Q: The target is a flavodoxin domain-containing protein from Metabacillus fastidiosus.

Target sequence: MTLSKCVTIYSLKGNTSAILDEFNLDGFNVCKMLNEDPREHWQNHDFIMIGSATYYKEGVTPPTPPYYFQKYEQDLLQLENKEIVLFGSGKKEYPIFCGALDYLYGVLKDKNDIKLVYKVDQIPRKHHKIEFRDLVEEIINGR

Starting binder: MVVKNEDGSLSINLSSSTVAAPDDEEFISARLFERSKGDIALLALLYHKKGSTSDDDYRSKVYTDPIEKQ

Computed backbone of the complex, before any changes:
């Protein structure tokens, strides 16, 4: 039985997607959430990477779910028995560093196995990209 | 050795043998990553070539360690 793998990415400025620059995506179905609905990718794959940048809504104080995942909350809550990697870029200056990842972790952790939460402050450097690659390869190879 | 603290955070006791680098590299950092299930952490060690300013000269090494509770 072959492990089915996808990555769904929410990235407006490219910082979150750049975390993948050193990662080999062969064998992954890639969903850019700005262009396509991620729900069938999540439902149809066993190993799921979710990349999310963190954007704060003006006038709303934490903790709040990021608005761009709120419409998928019921779909996320229904996922079960998935292996999940969460990754994304944020700013440590903000009230919650990478708060979108904390939201996703909270929604997903009870029914799924979250293997990694990878947070980057601002623009990923090459050492972030290499580290992420090696972490995820260790997770996949250690199955 | 990885230890889970009372507040839920992870700590690592790094020995010199754990972080040892080849003669032409220097140890930069160690980072710990916890999973939502299981008593295993991921450990990422980061190295850089001595005397270099190039981002291309970073190298990482990753492995798993059991988590011990206090």
């Amino acid at each position: 039985m072959t492990l089915s793998k996808c990555v769904t990415i929410y990235s407006l400025k490219g910082n979150t997607s750049a975390i993948l620059d050193e990662f080999n995506l062969d064998g992954f179905n890639v969903c850019k959430m700005l262009n396509e609905d991620p729900r069938e990718h999540w439902q149809n794959h066993d190993f799921i990477m979710i990349g999310s940048a963190t954007y704060y809504k003006e006038g709303v104080t934490p903790p709040t779910p990021p608005y761009y995942f709120q419409k998928y909350e019921q779909d996320l809550l229904q996922l079960e028995n998935k292996e999940i990697v969460l990754f994304g870029s944020g700013k440590k200056e903000y009230p919650i560093f990478c708060g979108a990842l904390d939201y996703l972790y909270g929604v997903l952790k009870d029914k799924n196995d979250i293997k990694l939460v990878y947070k980057v402050d601002q623009i990923p450097r090459k050492h972030h990209k290499i580290e992420f690659r090696d972490l995820v390869e260790e997770i996949i190879n250690g199955r | 050795m990885v230890v889970k603290n009372e507040d839920g955070s992870l700590s690592i006791n790094l020995s010199s043998s754990t972080v040892a680098a080849p003669d032409d590299e220097e140890f930069i950092s160690a980072r710990l990553f916890e999973r939502s299930k299981g008593d295993i952490a991921l450990l990422a060690l980061l190295y850089h070539k001595k005397g270099s300013t190039s981002d291309d000269d970073y190298r990482s090494k990753v492995y798993t360690d059991p988590i011990e509770k206090q």

A: All structures and binding outcomes here are computed predictions rather than measurements.

Q: In the first round, should L42F+A44R+L46M bind worse than the starting design, our baseline?

A: Yes, it is predicted to bind far worse. All three positions share a binder strand: Leu42 rests on the target's Leu135 and Ile139, Ala44 on Glu131 and Leu135, and Leu46 on Her127's helix, against His127 itself. The variant has no reliable docked arrangement. Larger side chains may crowd this surface, but no single replacement can be blamed.

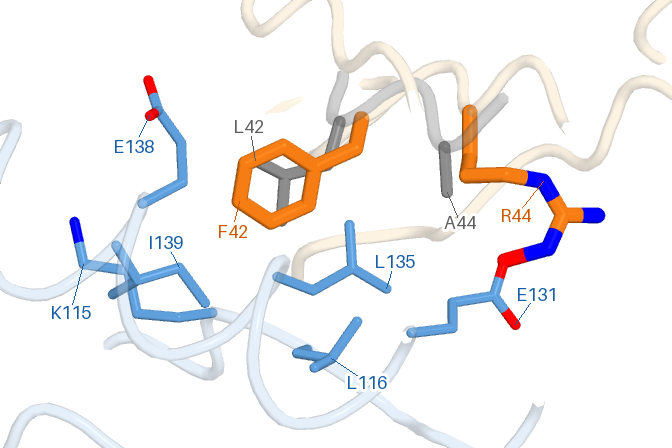
L42F and A44R near the target's Glu131, Leu135 and Ile139, with old side chains gray, new ones orange and target residues blue. Each close-up shows one of several predicted models, with close polar atoms joined by dashes; the text follows the consensus of the predictions, so the two can differ.

Q: With Y58F, would the complex be more or less stable?

A: Much less stable, by prediction. The binder's Tyr58 lies against the target's His127, and with phenylalanine the binder cannot be placed confidently. Only a hydroxyl is removed, and it has no apparent hydrogen bond to the target, so the contacts leave this loss unexplained.

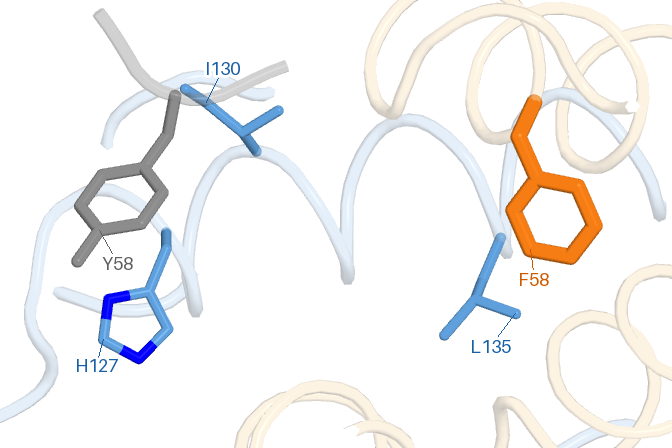
Y58F, overlaid on the earlier pose, with the target's His127, Ile130 and Leu135.

Q: If we make S36Y, do we lose affinity?

A: Yes, predicted affinity falls sharply. Ser36, in a binder loop, touches the target's Tyr105 and Ile114, and hydrogen-bonds to the Ile114 backbone through both its own backbone and its hydroxyl. No dependable pose emerges with tyrosine, which is probably too large to preserve that close approach.

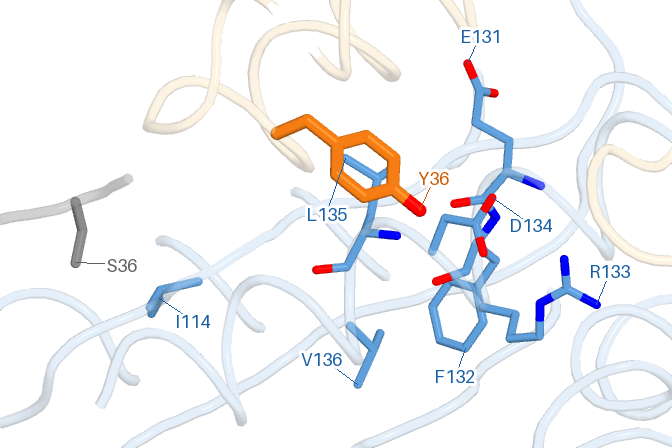
S36Y, overlaid on the earlier pose, with target residues including Ile114, Glu131 and Leu135.

Q: Is the S15D variant a poorer binder than the baseline?

A: Yes, it is modelled as poorer. Neither serine nor aspartate at this binder loop position keeps contact with the target. Elsewhere, the binder's Asp7 comes to touch the target's Phe97 and Lys119, while the binder's Arg31 loses its hydrogen bond to Tyr118 and its packing against Glu131. The effect seems indirect, and its cause is unclear.

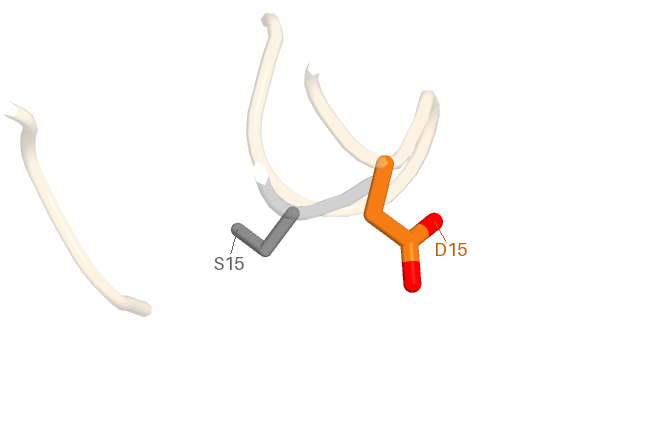
S15D, with no target residue near enough to be drawn.

Q: Tell me whether E34L+A44V+L46A leaves binding better or worse.

A: Far worse, in the prediction. The binder's Glu34 only grazes the target's Lys115, while Ala44 and Leu46 sit on the helix carrying His127, Glu131 and Leu135. Valine adds branching at 44 and alanine shortens the reach at 46. Either could spoil the fit, but with no trustworthy pose their effects cannot be separated from that of E34L.

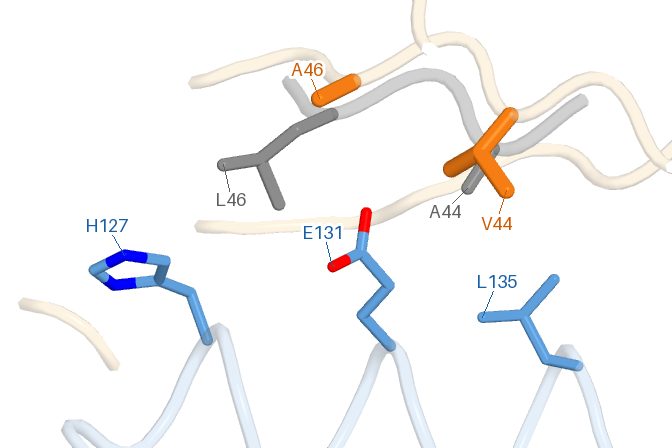
A44V and L46A with the target's His127, Glu131 and Leu135.

Q: Should S60R bind worse than the baseline?

A: Yes, it is expected to bind much worse. Ser60, on a binder strand, hydrogen-bonds to the target's Asp134. Arginine might seem suited to an acidic neighbor, yet the variant finds no convincing placement. Its length may be the problem where a short side chain already reaches.

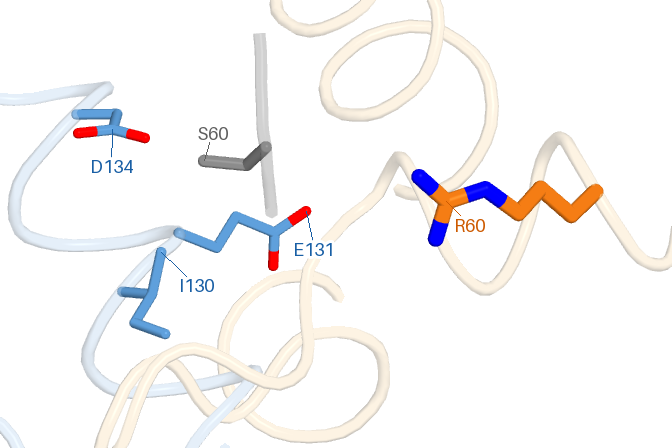
S60R, overlaid on the earlier pose, with the target's Ile130, Glu131 and Asp134.

Q: Would D56E+S60Y+T64H make the complex more or less stable?

A: Far less stable, as modelled. In the baseline, the binder's Asp56 forms a salt bridge with the target's Lys126, Ser60 bonds to Asp134, and Thr64 brushes Glu138. The variant's position is too uncertain to read new contacts. Bulk at 60 would fit the arginine result, though the other replacements may contribute.

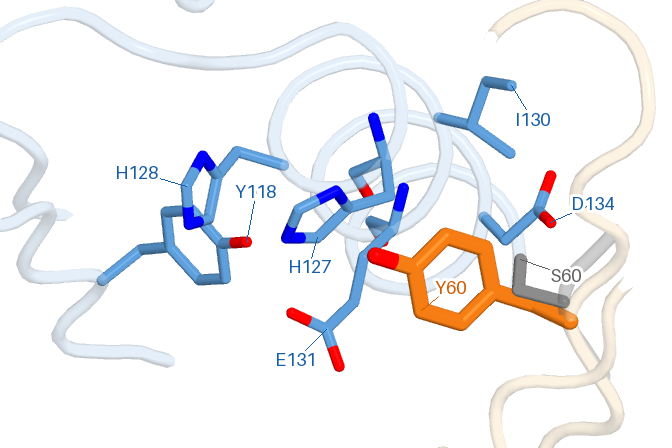
S60Y, overlaid on the earlier pose, with target residues including Ile130, Glu131 and Asp134.

Q: Does R35I+K37H+L42Y cost us affinity?

A: Yes, computed affinity drops steeply. In the binder's loop, Arg35 pairs with the target's Asp113 and lies against Lys115, while Lys37 touches Asn112 and Asp113. The variant gives up that salt bridge and again puts a ring at 42, where leucine meets the target's Leu135 and Ile139. No clear pose results, and the individual costs are unknown.

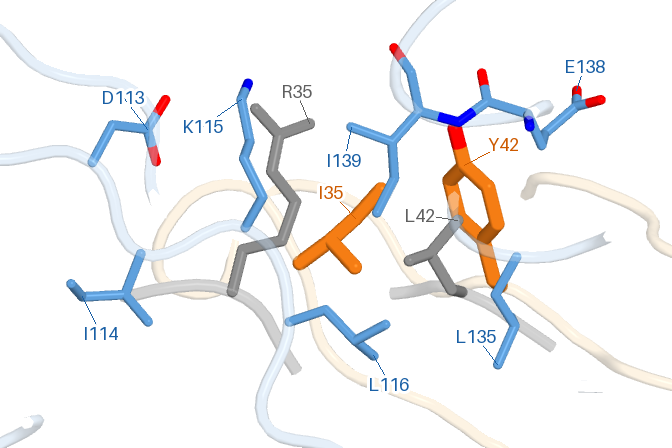
L42Y and R35I with target residues including Asp113, Lys115, Leu135 and Ile139.

Q: Is F33Y+S60T+D65I a poorer binder than the baseline?

A: No, it is predicted to be better, and becomes the new baseline. On its binder strand, Tyr33 keeps phenylalanine's contacts with the target's Leu116, Tyr118 and Leu135, and now also touches and hydrogen-bonds to Glu131. Thr60 trades serine's hydrogen bond for packing against Glu131 and Asp134. Position 65 has no lasting target contact before or after.

Elsewhere in the binder, Thr64 gains a hydrogen bond to the target's Glu138, while Arg31 loses its bond to Tyr118 and its packing on Glu131. The tyrosine hydroxyl is a plausible contributor, but credit belongs to the set.

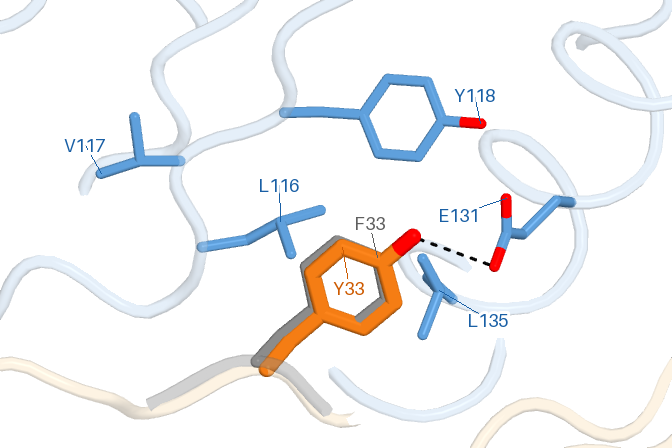
F33Y with the target's Leu116, Tyr118, Glu131 and Leu135.

Q: Does R35L+S36V+K37N leave binding better or worse than this baseline?

A: Much worse, according to the prediction. The binder's Leu35 still touches the target's Lys115, without arginine's like charge. But Val36 keeps only the packing on Ile114, losing Tyr105 and the hydrogen bonds to the Ile114 backbone. Asn37 hardly reaches Asp113, where lysine touched both it and Asn112. The binder's Thr60 gains contact with Ile130 and a bond to Asp134, which apparently cannot offset the loosened loop.

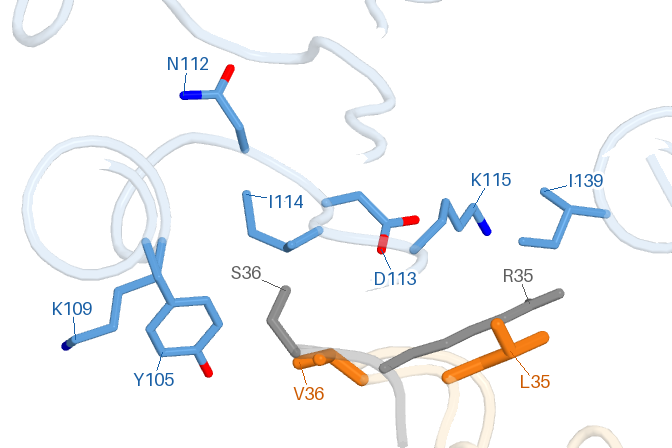
S36V and R35L with target residues including Tyr105, Ile114 and Lys115.

Q: Should we expect S36Y+D56W+Y63H to bind worse?

A: Yes, far worse is the expectation. Besides replacing the binder's Ser36, it removes Asp56's salt bridge to the target's Lys126 and changes Tyr63, which only skims Glu138. No credible complex is obtained. S36Y alone was very damaging on the earlier baseline, so this says little about the other two replacements.

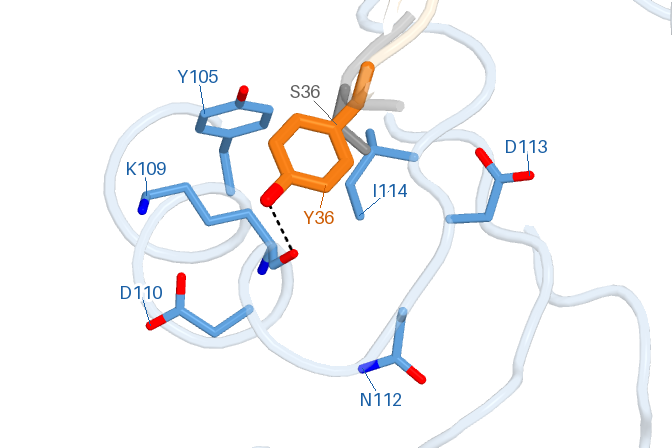
S36Y with target residues including Tyr105, Asp113 and Ile114.

Q: If L46S goes in, is the complex more or less stable?

A: It is predicted to be less stable. The binder's Leu46 leans on the target's His127, whereas serine holds no steady contact. A short polar side chain probably cannot cover the histidine ring as leucine does.

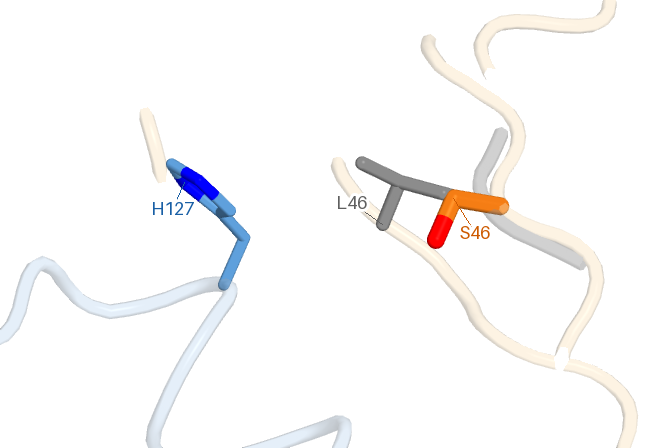
L46S with the target's His127.

Q: Do we lose affinity with S36A?

A: Yes, modelled affinity falls. The binder's Ala36 still touches the target's Tyr105 and Ile114 and keeps the backbone-to-backbone hydrogen bond. What disappears is the hydroxyl's bond to the Ile114 backbone. That suggests the hydroxyl itself matters, while the milder loss than with tyrosine suggests small size matters too.

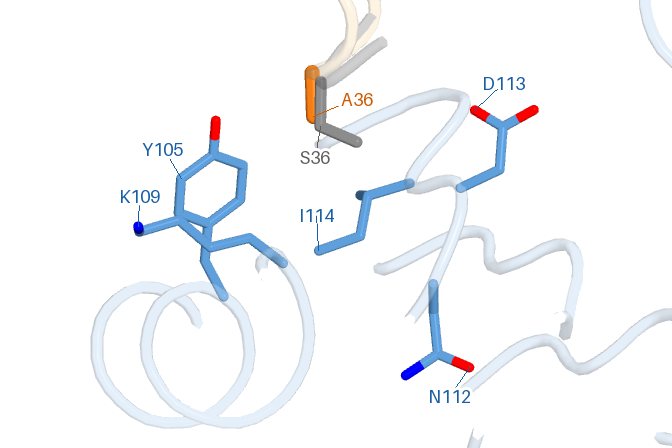
S36A with target residues including Tyr105 and Ile114.

Q: Is the L42M variant a poorer binder?

A: No, it is computed to be better, and is carried forward as the baseline. The binder's Met42 touches the target's Leu135, Glu138 and Ile139, just as leucine does by this stage, so the contacts alone do not explain the gain. A flexible, unbranched chain may settle more comfortably against this helix than leucine or the rigid rings tried in earlier combinations.

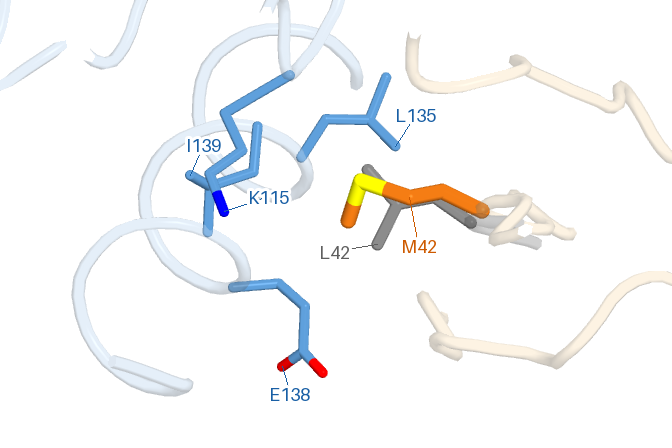
L42M with the target's Leu135, Glu138 and Ile139.

Q: Tell me whether K37P makes binding better or worse.

A: Far worse, by prediction. In the current baseline, the binder's Lys37 hydrogen-bonds to the backbone of the target's Lys109 and rests on Asp113. Proline loses these and only glances off Tyr105. The neighboring Ser36 also loses its Tyr105 contact and its hydroxyl's bond to Ile114, so proline's constrained backbone probably distorts the loop.

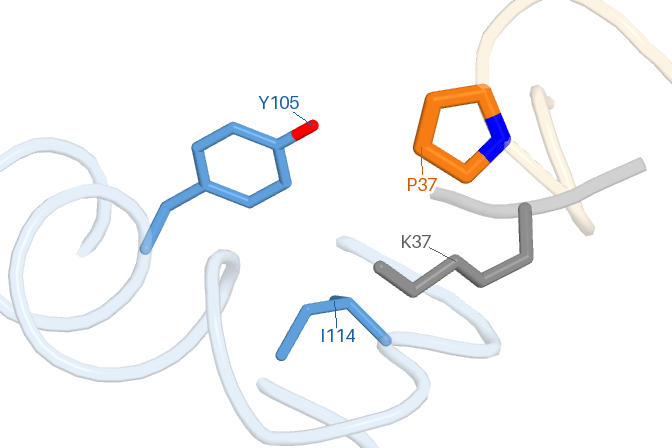
K37P, with the old binder overlaid on the new pose, beside the target's Tyr105 and Ile114.

Q: Should N5D+A20K+Y33F bind worse than the baseline?

A: Yes, it is predicted to bind worse. Binder positions 5 and 20 make no stable target contact in either form. Phe33 keeps the target's Leu116, Tyr118 and Leu135 but loses the contact and hydrogen bond with Glu131, against which the binder's Arg31 packs again. This supports a role for the tyrosine hydroxyl, although the two charge changes could also matter.

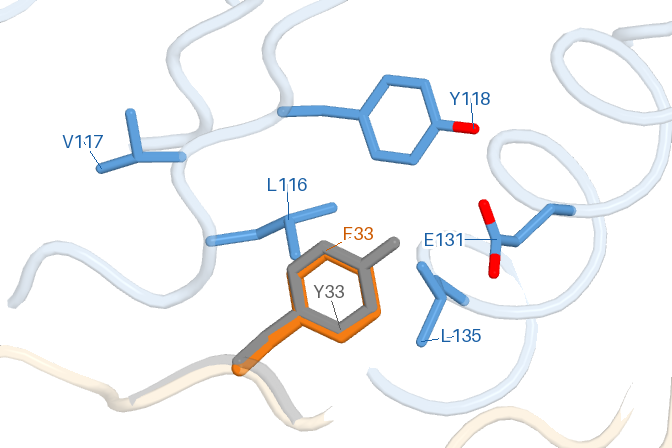
Y33F with the target's Leu116, Tyr118, Glu131 and Leu135.

Q: Which design comes out best overall?

A: The one carrying F33Y+L42M+S60T+D65I. It has a confidently modelled interface and is predicted to bind far better than the starting design.

Final binder: MVVKNEDGSLSINLSSSTVAAPDDEEFISARLYERSKGDIAMLALLYHKKGSTSDDDYRTKVYTIPIEKQ

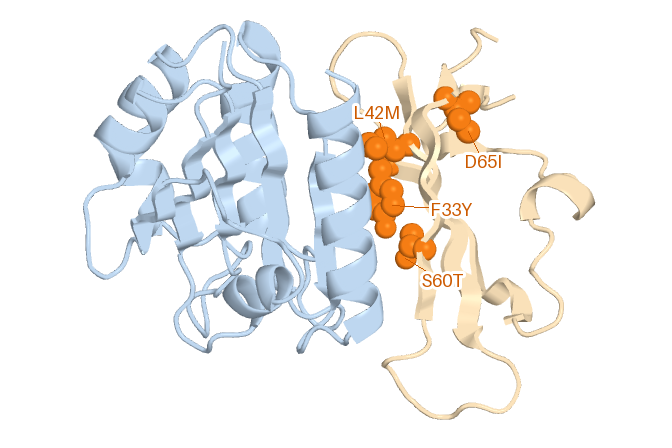
The whole final complex, with the target pale blue, the binder pale orange and side chains that differ from the start as orange spheres.

Q: What does this target want from a binder?

A: The predictions favor close, moderately sized side chains along the target's helix from Lys126 to Ile139. On the binder, that means methionine at 42 against Leu135 and Ile139, with leucine at 46 and tyrosine at 58 on His127. Ala44, Thr60 and Val62 also line this helix, and Thr64 bonds to Glu138. Tyrosine appears to suit 33, covering the target's Leu116, Tyr118 and Leu135 while bonding to Glu131.

At the target's Ile114, they favor serine at binder position 36, small and able to bond to the backbone, with lysine beside it at 37. The best design also keeps salt bridges from its Arg31, Asp55 and Asp56 to the target's Glu131, Arg125 and Lys126, respectively, though none is tested in isolation.

The predictions argue against tyrosine or alanine at 36, proline at 37, serine at 46, phenylalanine at 58 and arginine at 60. Rings at 42 and larger residues at 44 also look unfavorable, but that evidence comes only from combined replacements.